The target is human SH3 domain-binding glutamic acid-rich-like protein 3: SGLRVYSTSVTGSREIKSQQSEVTRILDGKRIQYQLVDISQDNALRDEMRALAGNPKATPPQIVNGDQYCGDYELFVEAVEQNTLQEFLKLA

The starting binder is an antibody Fv, its heavy (HC) and light (LC) chains each numbered sequentially: VH: QVQLVQSGAEVKKPGASVKVSCKAFGYTITDYALHWVRQAPGQGLEWVGWISRVRGRTNYAQKFQGRVTMTRDTSISTAYMELSRLRSDDTAVYYCARLDVTVLGDLKFDYWGQGTMVTVSS VL: DIQMTQSPSSVSASVGDRVTIACRASQSISDDLNWYQQRPGKAPQLLIYAASSLQSGVPSRFSGSGSGTDFTLTINSLQPEDFATYYCQQTHRMPWTFGGGTKLEIK

Co-folded model of the target and the binder:
Amino acid sequence: SGLRVYSTSVTGSREIKSQQSEVTRILDGKRIQYQLVDISQDNALRDEMRALAGNPKATPPQIVNGDQYCGDYELFVEAVEQNTLQEFLKLA
Amino acid sequence: QVQLVQSGAEVKKPGASVKVSCKAFGYTITDYALHWVRQAPGQGLEWVGWISRVRGRTNYAQKFQGRVTMTRDTSISTAYMELSRLRSDDTAVYYCARLDVTVLGDLKFDYWGQGTMVTVSS
Amino acid sequence: DIQMTQSPSSVSASVGDRVTIACRASQSISDDLNWYQQRPGKAPQLLIYAASSLQSGVPSRFSGSGSGTDFTLTINSLQPEDFATYYCQQTHRMPWTFGGGTKLEIK
């Protein structure tokens, strides 16, 4: 188990591309290890992401740690703004 | 071109309320969180609280809990801080400050309003 | 709450001098430390963020160092416009707190 960021490498949405990039840049900058899960590779991965998020319309990015849902882009940003990212990611 | 312009000085009596405004120019107010910081005459800086950029969530320093409300009106690019049940030790300059989050997630107040003097006296 | 202690509370120096200002956190704050300059009658202005990163537009004579609990702001070759009060600020855990300030007076 561990930290995963669900993303898509195939999207026409500038918003999704920008949000995914912001999440990964921040995690990389803080040297937080994560697995990038590309939902464009398999519809089962998309369904997994949506089930964990509890939202059948959820779109990337979605952040999980093991089988625990951490949140979406908006919640990630709020955690960064508050400097509570470790707690948000369920790492501490 | 980024600028935060605050409302003018206020003189209030103990027990009253004050609502300070902070109008944002040169950026979209929902792209940045906004913090409020005060400074009593001759004293240092004291964090009051904040309003988040995306959902407008708020957190306040414990000493202001129950007396302060931070809001914003995105249609006019303006944030507000309302402080109630004023006391003489609330006399201070109140600043709004924009929270910048760098591409690496660093947190900093990159632009400040000019300050609003609130004087509480009987 | 994380307490930030600045020293000295004031310092007098001449133009051209090198000045250092210390800031100590009551617990480790990693590099979540900013420095601000406040000229009399004006709002604070950001100098340094993330302990050592220089804000755009700030002269290179300003530098910051430290991590954990002990931090330093250094001004090399002091200029007349550097007459101001300097504040450190931690952004590690809310409530975000400031040091008590260091007033820099030019001889």

All structures and binding outcomes here are computed predictions, and none has been measured.

The first variant carries HC Lys108Pro, which our calculations indicate is about neutral toward complex formation. Neither lysine nor proline at this CDR-H3 position keeps a steady contact with the target, but the rest of the loop adjusts. HC Val101 settles against target Val80, and HC Thr102 and HC Val103 gain backbone hydrogen bonds to target Arg25, while HC Leu107 comes away from target Glu81. The exchange brings no clear benefit, and the starting design remains the parent sequence.

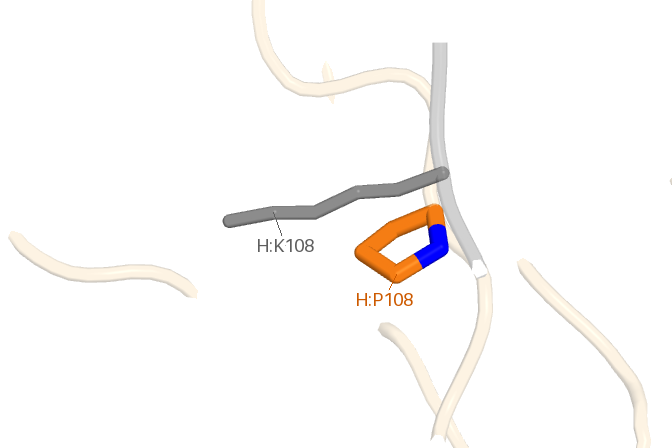
HC Lys108Pro, with the old side chain gray and the new one orange; target residues are blue in the close-ups, though none is near enough to appear here. Each close-up shows one of several predicted models, with close polar atoms joined by dashes; some don't hold up in repeat predictions, and the text doesn't count them.

HC Asp31Glu together with HC Phe109Leu likely makes the antibody a far tighter binder, and this variant becomes the parent sequence. Neither position, in CDR-H1 and CDR-H3 respectively, holds a steady target contact before or after. The gains appear in CDR-H2, where HC Trp50, HC Ser52 and the backbone of HC Arg53 all acquire hydrogen bonds to target Glu81. A carboxylate can accept several donors at once, so a change in loop seating that surrounds it better is a plausible explanation. This variant alone cannot tell us which substitution is responsible.

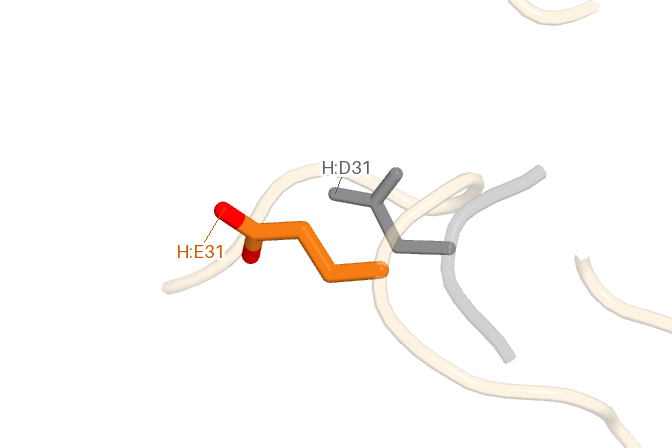
HC Asp31Glu, with no target residue close enough to be drawn.

Pairing HC Thr102Asn with HC Gly105Leu in CDR-H3 makes predicted binding much weaker. The leucine rests against target Ile26 and Lys30, which the glycine only grazes, and HC Leu104 gains a backbone hydrogen bond to that lysine. However, the asparagine finds no lasting partner, and the backbone bonds from HC positions 102 and 103 to target Arg25 disappear. In CDR-H2, HC Arg53 loses its hydrogen bond to target Tyr73, and HC Arg55 its salt bridge to target Glu78. Neither substitution is kept.

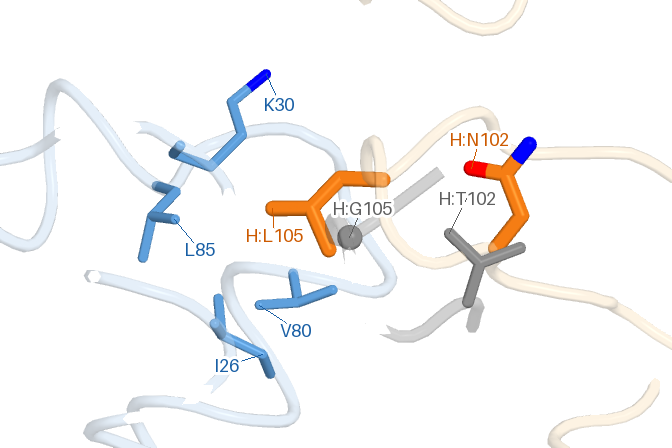
HC Gly105Leu and HC Thr102Asn, with target Ile26, Lys30, Val80 and Leu85.

Our model estimates that LC Thr91Ser, in CDR-L3, leaves binding essentially unchanged. Threonine makes a backbone hydrogen bond to target Asn83, whereas serine hardly reaches it. The neighboring LC His92 picks up a backbone bond to the same asparagine, which may compensate. The CDR-H3 backbone bonds to target Arg25 are lost too, apparently at little cost. The parent sequence keeps its threonine.

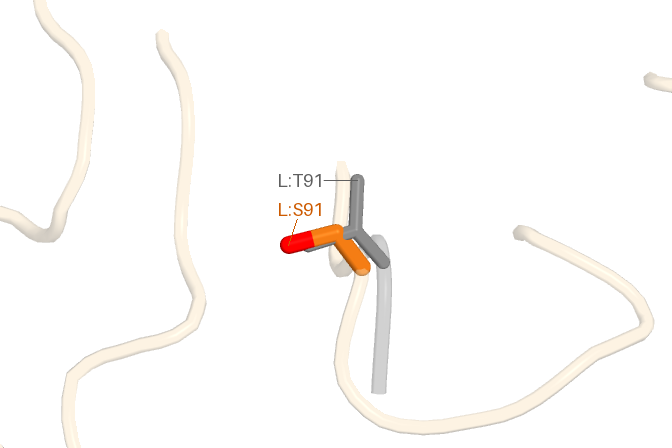
LC Thr91Ser, with no target residue within drawing distance.

The binder is next altered by HC Val101Leu, and its modelled grip loosens greatly. Both side chains lie against target Val80, so the extra carbon in CDR-H3 finds no new partner. HC Gly105 and LC His92 gain backbone bonds to target Lys30 and Asn83, respectively, but HC Trp50 and HC Ser52 lose their hydrogen bonds to target Glu81, and HC Arg53 leaves target Val77. The longer side chain may act as a wedge that unseats CDR-H2. Valine stays.

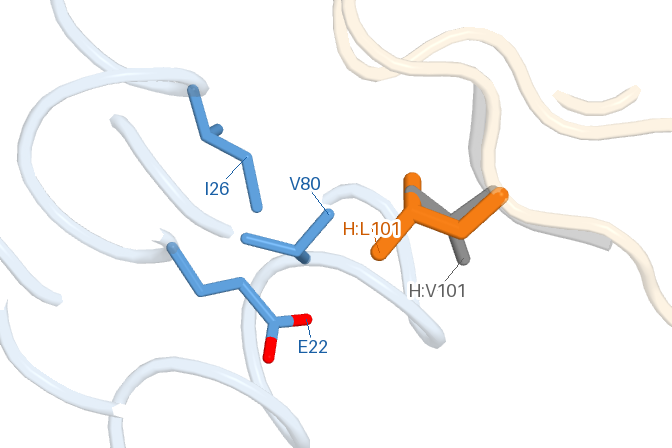
HC Val101Leu, with target Glu22, Ile26 and Val80.

With HC Val54Met and HC Gly105Phe, predicted binding deteriorates sharply relative to the parent sequence. The CDR-H2 valine normally sits against target Glu74, Val77 and Glu78, and the glycine skims target Ile26 and Lys30. The variant cannot be placed reliably on the target, so there are no new contacts to interpret. Added bulk at either site could be responsible, and both substitutions are dropped.

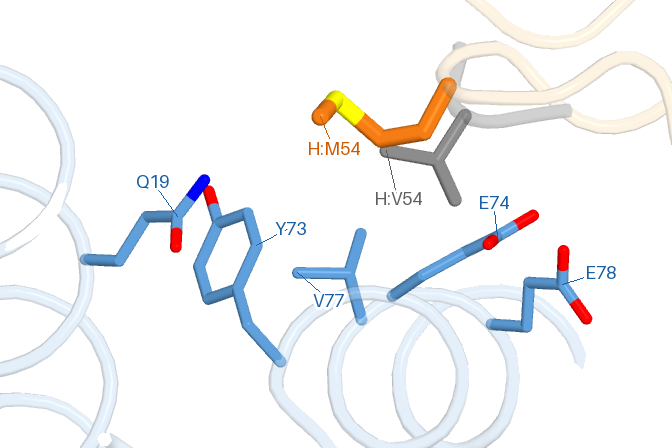
HC Val54Met, with target Gln19, Tyr73, Glu74, Val77 and Glu78.

Our calculations indicate that HC Gly105Leu on its own strongly disfavors complex formation. Leucine again meets target Ile26 and Lys30, and again the CDR-H3 backbone bonds to target Arg25 and the bridge from HC Arg55 to target Glu78 are lost. New contacts, including a bridge from HC Arg55 to target Asp72, do not rescue it. This substitution is therefore damaging even without HC Thr102Asn. The loop probably needs either the small size of glycine or its unusual backbone freedom, and glycine is retained.

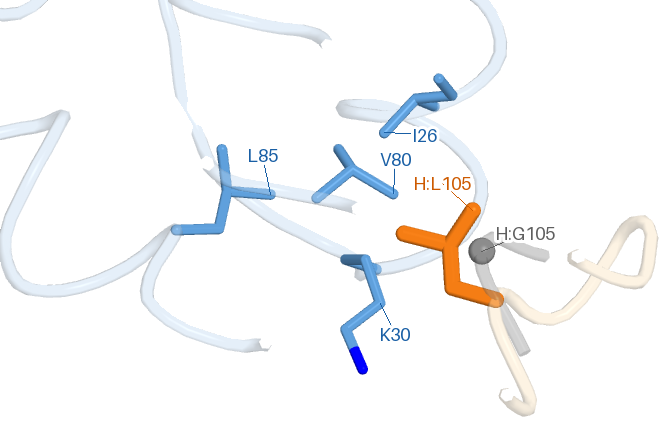
HC Gly105Leu, with target Ile26, Lys30, Val80 and Leu85.

HC Arg57His, in CDR-H2, likely makes the antibody a far looser binder. Arginine both lies against target Glu78 and forms a salt bridge with it. Histidine, shorter and mostly uncharged at neutral pH, preserves only the packing. HC Ser52 switches its hydrogen bond from target Glu81 to Glu78, while HC Trp50 and the HC Arg53 backbone also lose their bonds to target Glu81. The charge pair seems to help hold the whole loop in register, and the arginine stays.

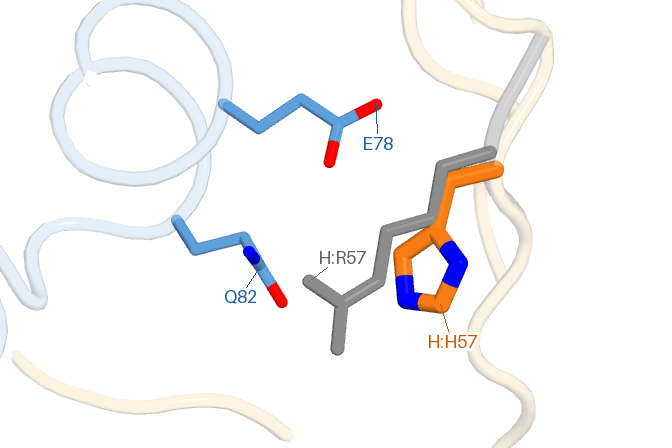
HC Arg57His, with target Glu78 and Gln82.

Combining HC Ser52Asn with HC Leu104Ser makes computed binding much weaker. The new serine in CDR-H3 still touches target Gly29, as leucine does, but the asparagine in CDR-H2 gives up the hydrogen bond to target Glu81 and merely brushes that residue and Glu78. HC Trp50 loses its own bond to target Glu81, and HC Arg53 leaves target Tyr73 and Val77, although LC Arg93 gains contacts with target Asn83 and Thr84. The pattern casts suspicion on the asparagine, but the two substitutions are not separated. Neither goes forward.

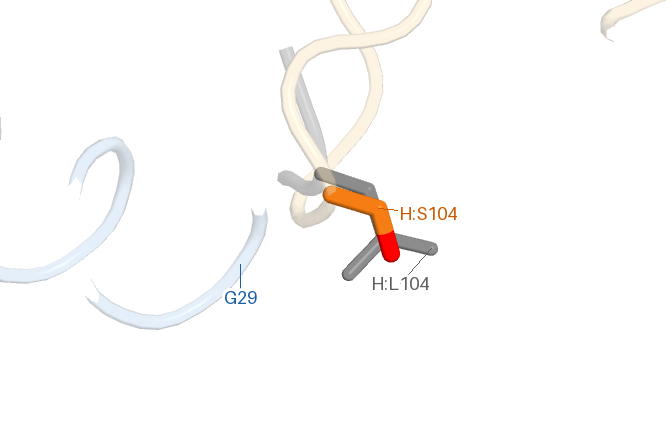
HC Leu104Ser, with target Gly29.

Our model estimates that HC Arg57Gln with HC Gly105Trp greatly diminishes binding. No trustworthy arrangement of the complex emerges, so we can only reason from chemistry. Glutamine lacks the charge for a salt bridge with target Glu78, and tryptophan puts the largest side chain where leucine already fares badly. Either could be enough, and the parent sequence stands.

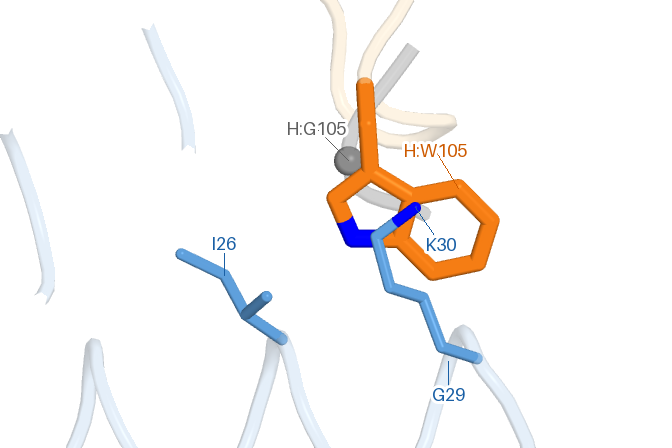
HC Gly105Trp, with target Ile26, Gly29 and Lys30.

When the binder is altered by HC Leu107Ala, its predicted grip becomes far looser. In the parent sequence this CDR-H3 leucine lies against target Glu81 and Asn83, while the alanine variant has no well-defined binding mode. Trimming the side chain to a methyl group presumably removes support beside two residues that the antibody holds by hydrogen bonds. Leucine is kept.

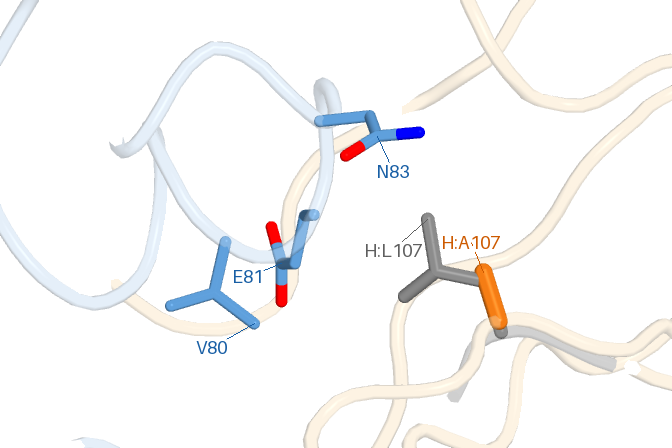
HC Leu107Ala, with target Val80, Glu81 and Asn83.

For HC Val54Asn plus HC Leu104Trp, modelled binding persists about unchanged. The asparagine stays against target Glu74 and Val77 and adds hydrogen bonds to the side chain and backbone of that glutamate. Tryptophan, for all its size, simply takes over the contact with target Gly29. Hydrogen bonds from HC Ser52, HC Arg53 and HC Thr102 to target Glu81, Tyr73 and Arg25, respectively, are lost, which may cancel the gains. The pair is not adopted.

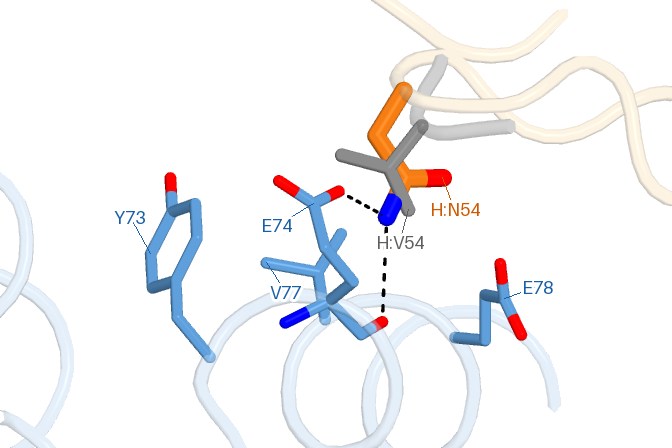
HC Val54Asn, with target Tyr73, Glu74, Val77 and Glu78.

Our calculations indicate that HC Val54Asn, now paired with HC Val103Thr, is roughly neutral toward complex formation. Here the asparagine hydrogen-bonds to both target Glu74 and Glu78, its amide being a natural donor for these acids. The threonine only skirts target Arg25 and Ile26, giving up the valine's packing and backbone bond to the arginine, and HC Ser52 again loses its bond to target Glu81. Added hydrogen bonds seem once more to be offset elsewhere, and the parent sequence is unchanged.

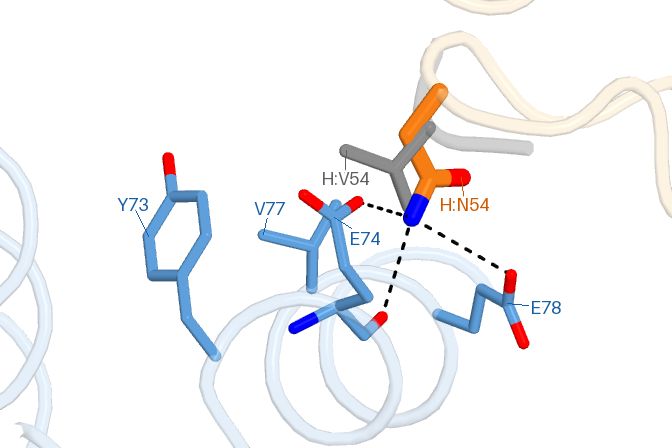
HC Val54Asn, shown beside target Tyr73, Glu74, Val77 and Glu78.

HC Val103Glu likely makes the binder neither tighter nor looser. One might expect a glutamate beside target Arg25 to form a salt bridge, but it only reproduces the valine's packing and backbone hydrogen bond. A main-chain bond needs no particular side chain, which may explain why so large a chemical change is tolerated. The substitution is not carried forward.

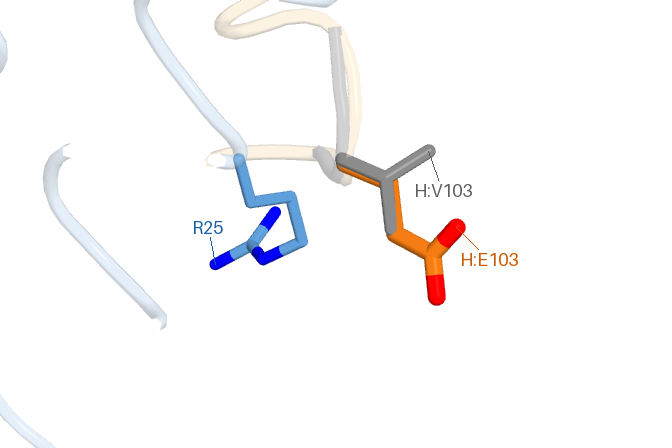
HC Val103Glu, with target Arg25.

HC Val54Arg makes predicted binding no different to speak of. The arginine suits this acidic surface, forming salt bridges with target Glu15 and Glu74 and lying along target Tyr73, Glu74 and Val77. Against that, HC Ser52 loses its bond to target Glu81, and the CDR-H3 backbone loses its bonds to target Arg25. Those losses, along with the cost of stripping water from charged groups, may absorb the benefit. Valine remains.

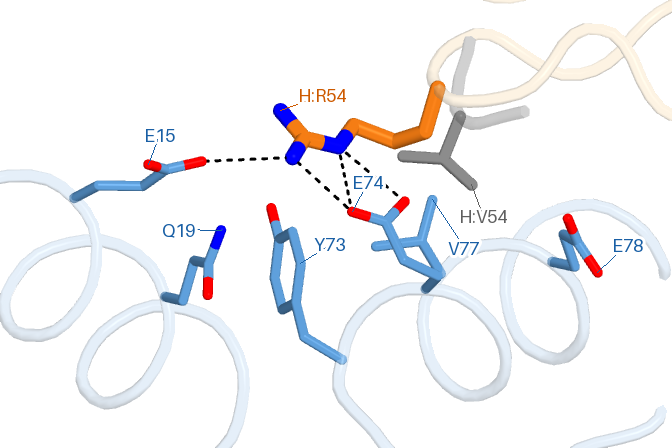
HC Val54Arg, with target Glu15, Gln19, Tyr73, Glu74, Val77 and Glu78.

Our model estimates that HC Val103Tyr boosts binding slightly, and it enters the parent sequence. Tyrosine keeps both the backbone hydrogen bond and the packing with target Arg25, although the neighboring HC Thr102 loses its bond to that residue. An aromatic ring offers arginine a broader surface than valine does, which could account for the small gain, but no new target partner appears.

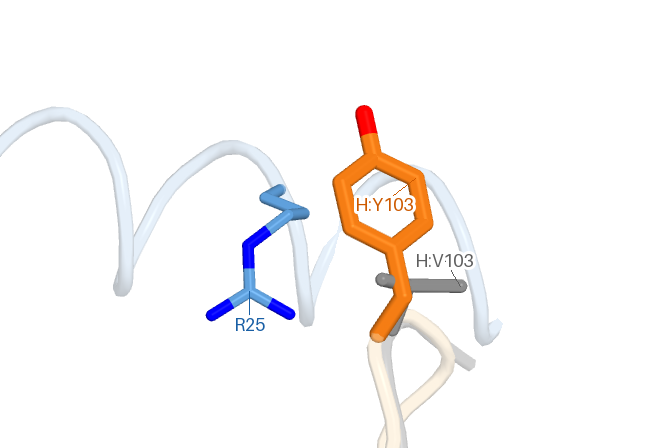
HC Val103Tyr, with target Arg25.

The binder is then altered by LC His92Asn, and its computed grip tightens a little, so this substitution is also carried forward. Histidine and asparagine at this CDR-L3 position both make only glancing contact with target Gln82 and Asn83. No contact changes elsewhere, and the interface does not explain the improvement.

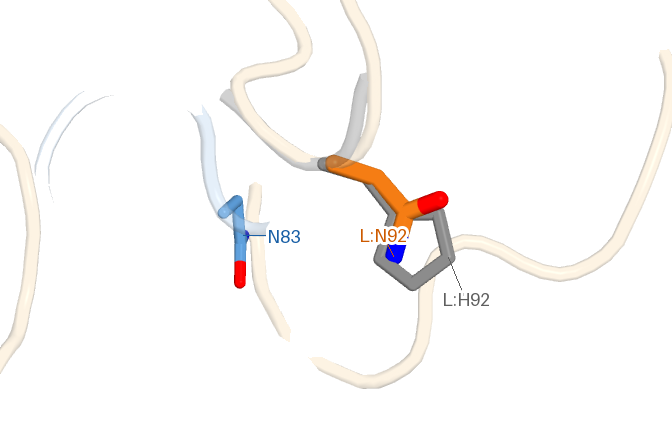
LC His92Asn, with target Asn83.

With HC Glu31Asp and LC Thr91Ser, predicted binding stays about level with the parent sequence, which is retained. Neither acid at HC position 31 holds a steady target contact. The serine again gives up the backbone bond to target Asn83, and its neighbor, now LC Asn92, supplies one. Since LC Thr91Ser alone is about neutral, restoring the original aspartate seems to cost little. That points, indirectly, to HC Phe109Leu as the main source of the large early gain.

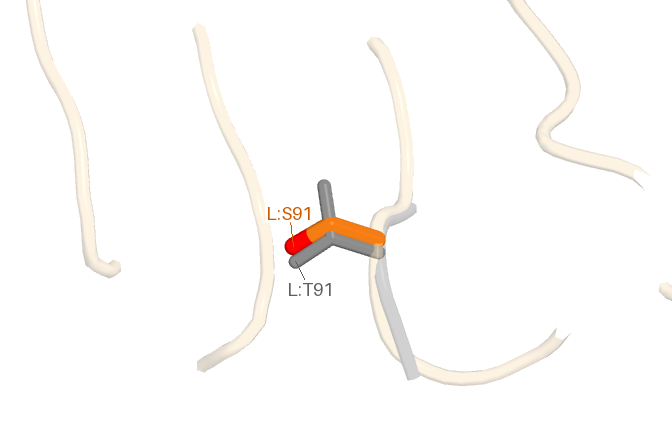
LC Thr91Ser, with no target residue near enough to be shown.

The best design overall carries HC Asp31Glu, HC Val103Tyr, HC Phe109Leu and LC His92Asn. Its interface is modelled with confidence, and it is predicted to bind far better than the starting antibody.

Its sequence is: VH: QVQLVQSGAEVKKPGASVKVSCKAFGYTITEYALHWVRQAPGQGLEWVGWISRVRGRTNYAQKFQGRVTMTRDTSISTAYMELSRLRSDDTAVYYCARLDVTYLGDLKLDYWGQGTMVTVSS VL: DIQMTQSPSSVSASVGDRVTIACRASQSISDDLNWYQQRPGKAPQLLIYAASSLQSGVPSRFSGSGSGTDFTLTINSLQPEDFATYYCQQTNRMPWTFGGGTKLEIK

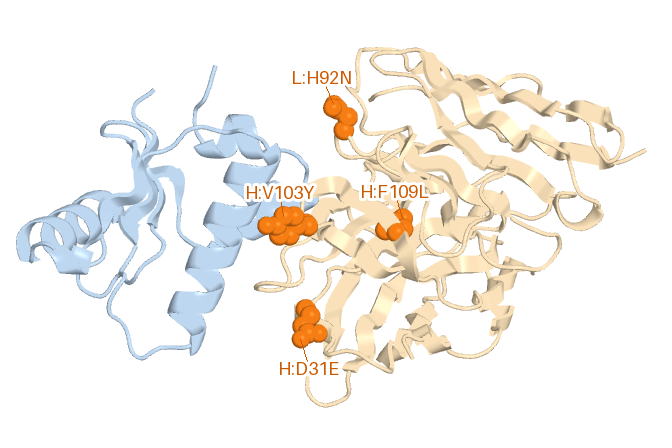
The whole final complex, with the target pale blue, the binder pale orange and the side chains that differ from the start as orange spheres.

The predictions favor a binder that meets the target's acidic helical face with positive charges and well-placed hydrogen-bond donors, chiefly from CDR-H2. Target Glu81 is the focus, accepting bonds from HC Trp50, the small HC Ser52 and the HC Arg53 backbone. HC Arg53 also bridges target Glu22 and Glu81, HC Arg55 pairs with target Glu74 and Glu78, and HC Arg57 with target Glu78. CDR-H3 adds closely fitted aliphatic packing, with valine preferred to leucine at HC 101 and leucine to alanine at HC 107. Alongside, LC Asp32 and the LC Thr91 backbone hold target Asn83, LC Met94 rests on target Gln82, and LC Arg93 pairs with target Glu87. Leucine at HC 109 probably helps without a steady contact of its own.

There is more latitude at HC 54, which accepts valine, asparagine or arginine, and at HC 103, where several side chains serve beside target Arg25 and tyrosine has a slight edge. The predictions argue against adding bulk at HC Gly105 or HC Val101, trimming HC Leu107, or removing the charge of HC Arg57. Above all, they favor preserving the network around target Glu81: the bond from HC Ser52 can be traded for others, but variants that also lose the one from HC Trp50 are all predicted to bind far more weakly.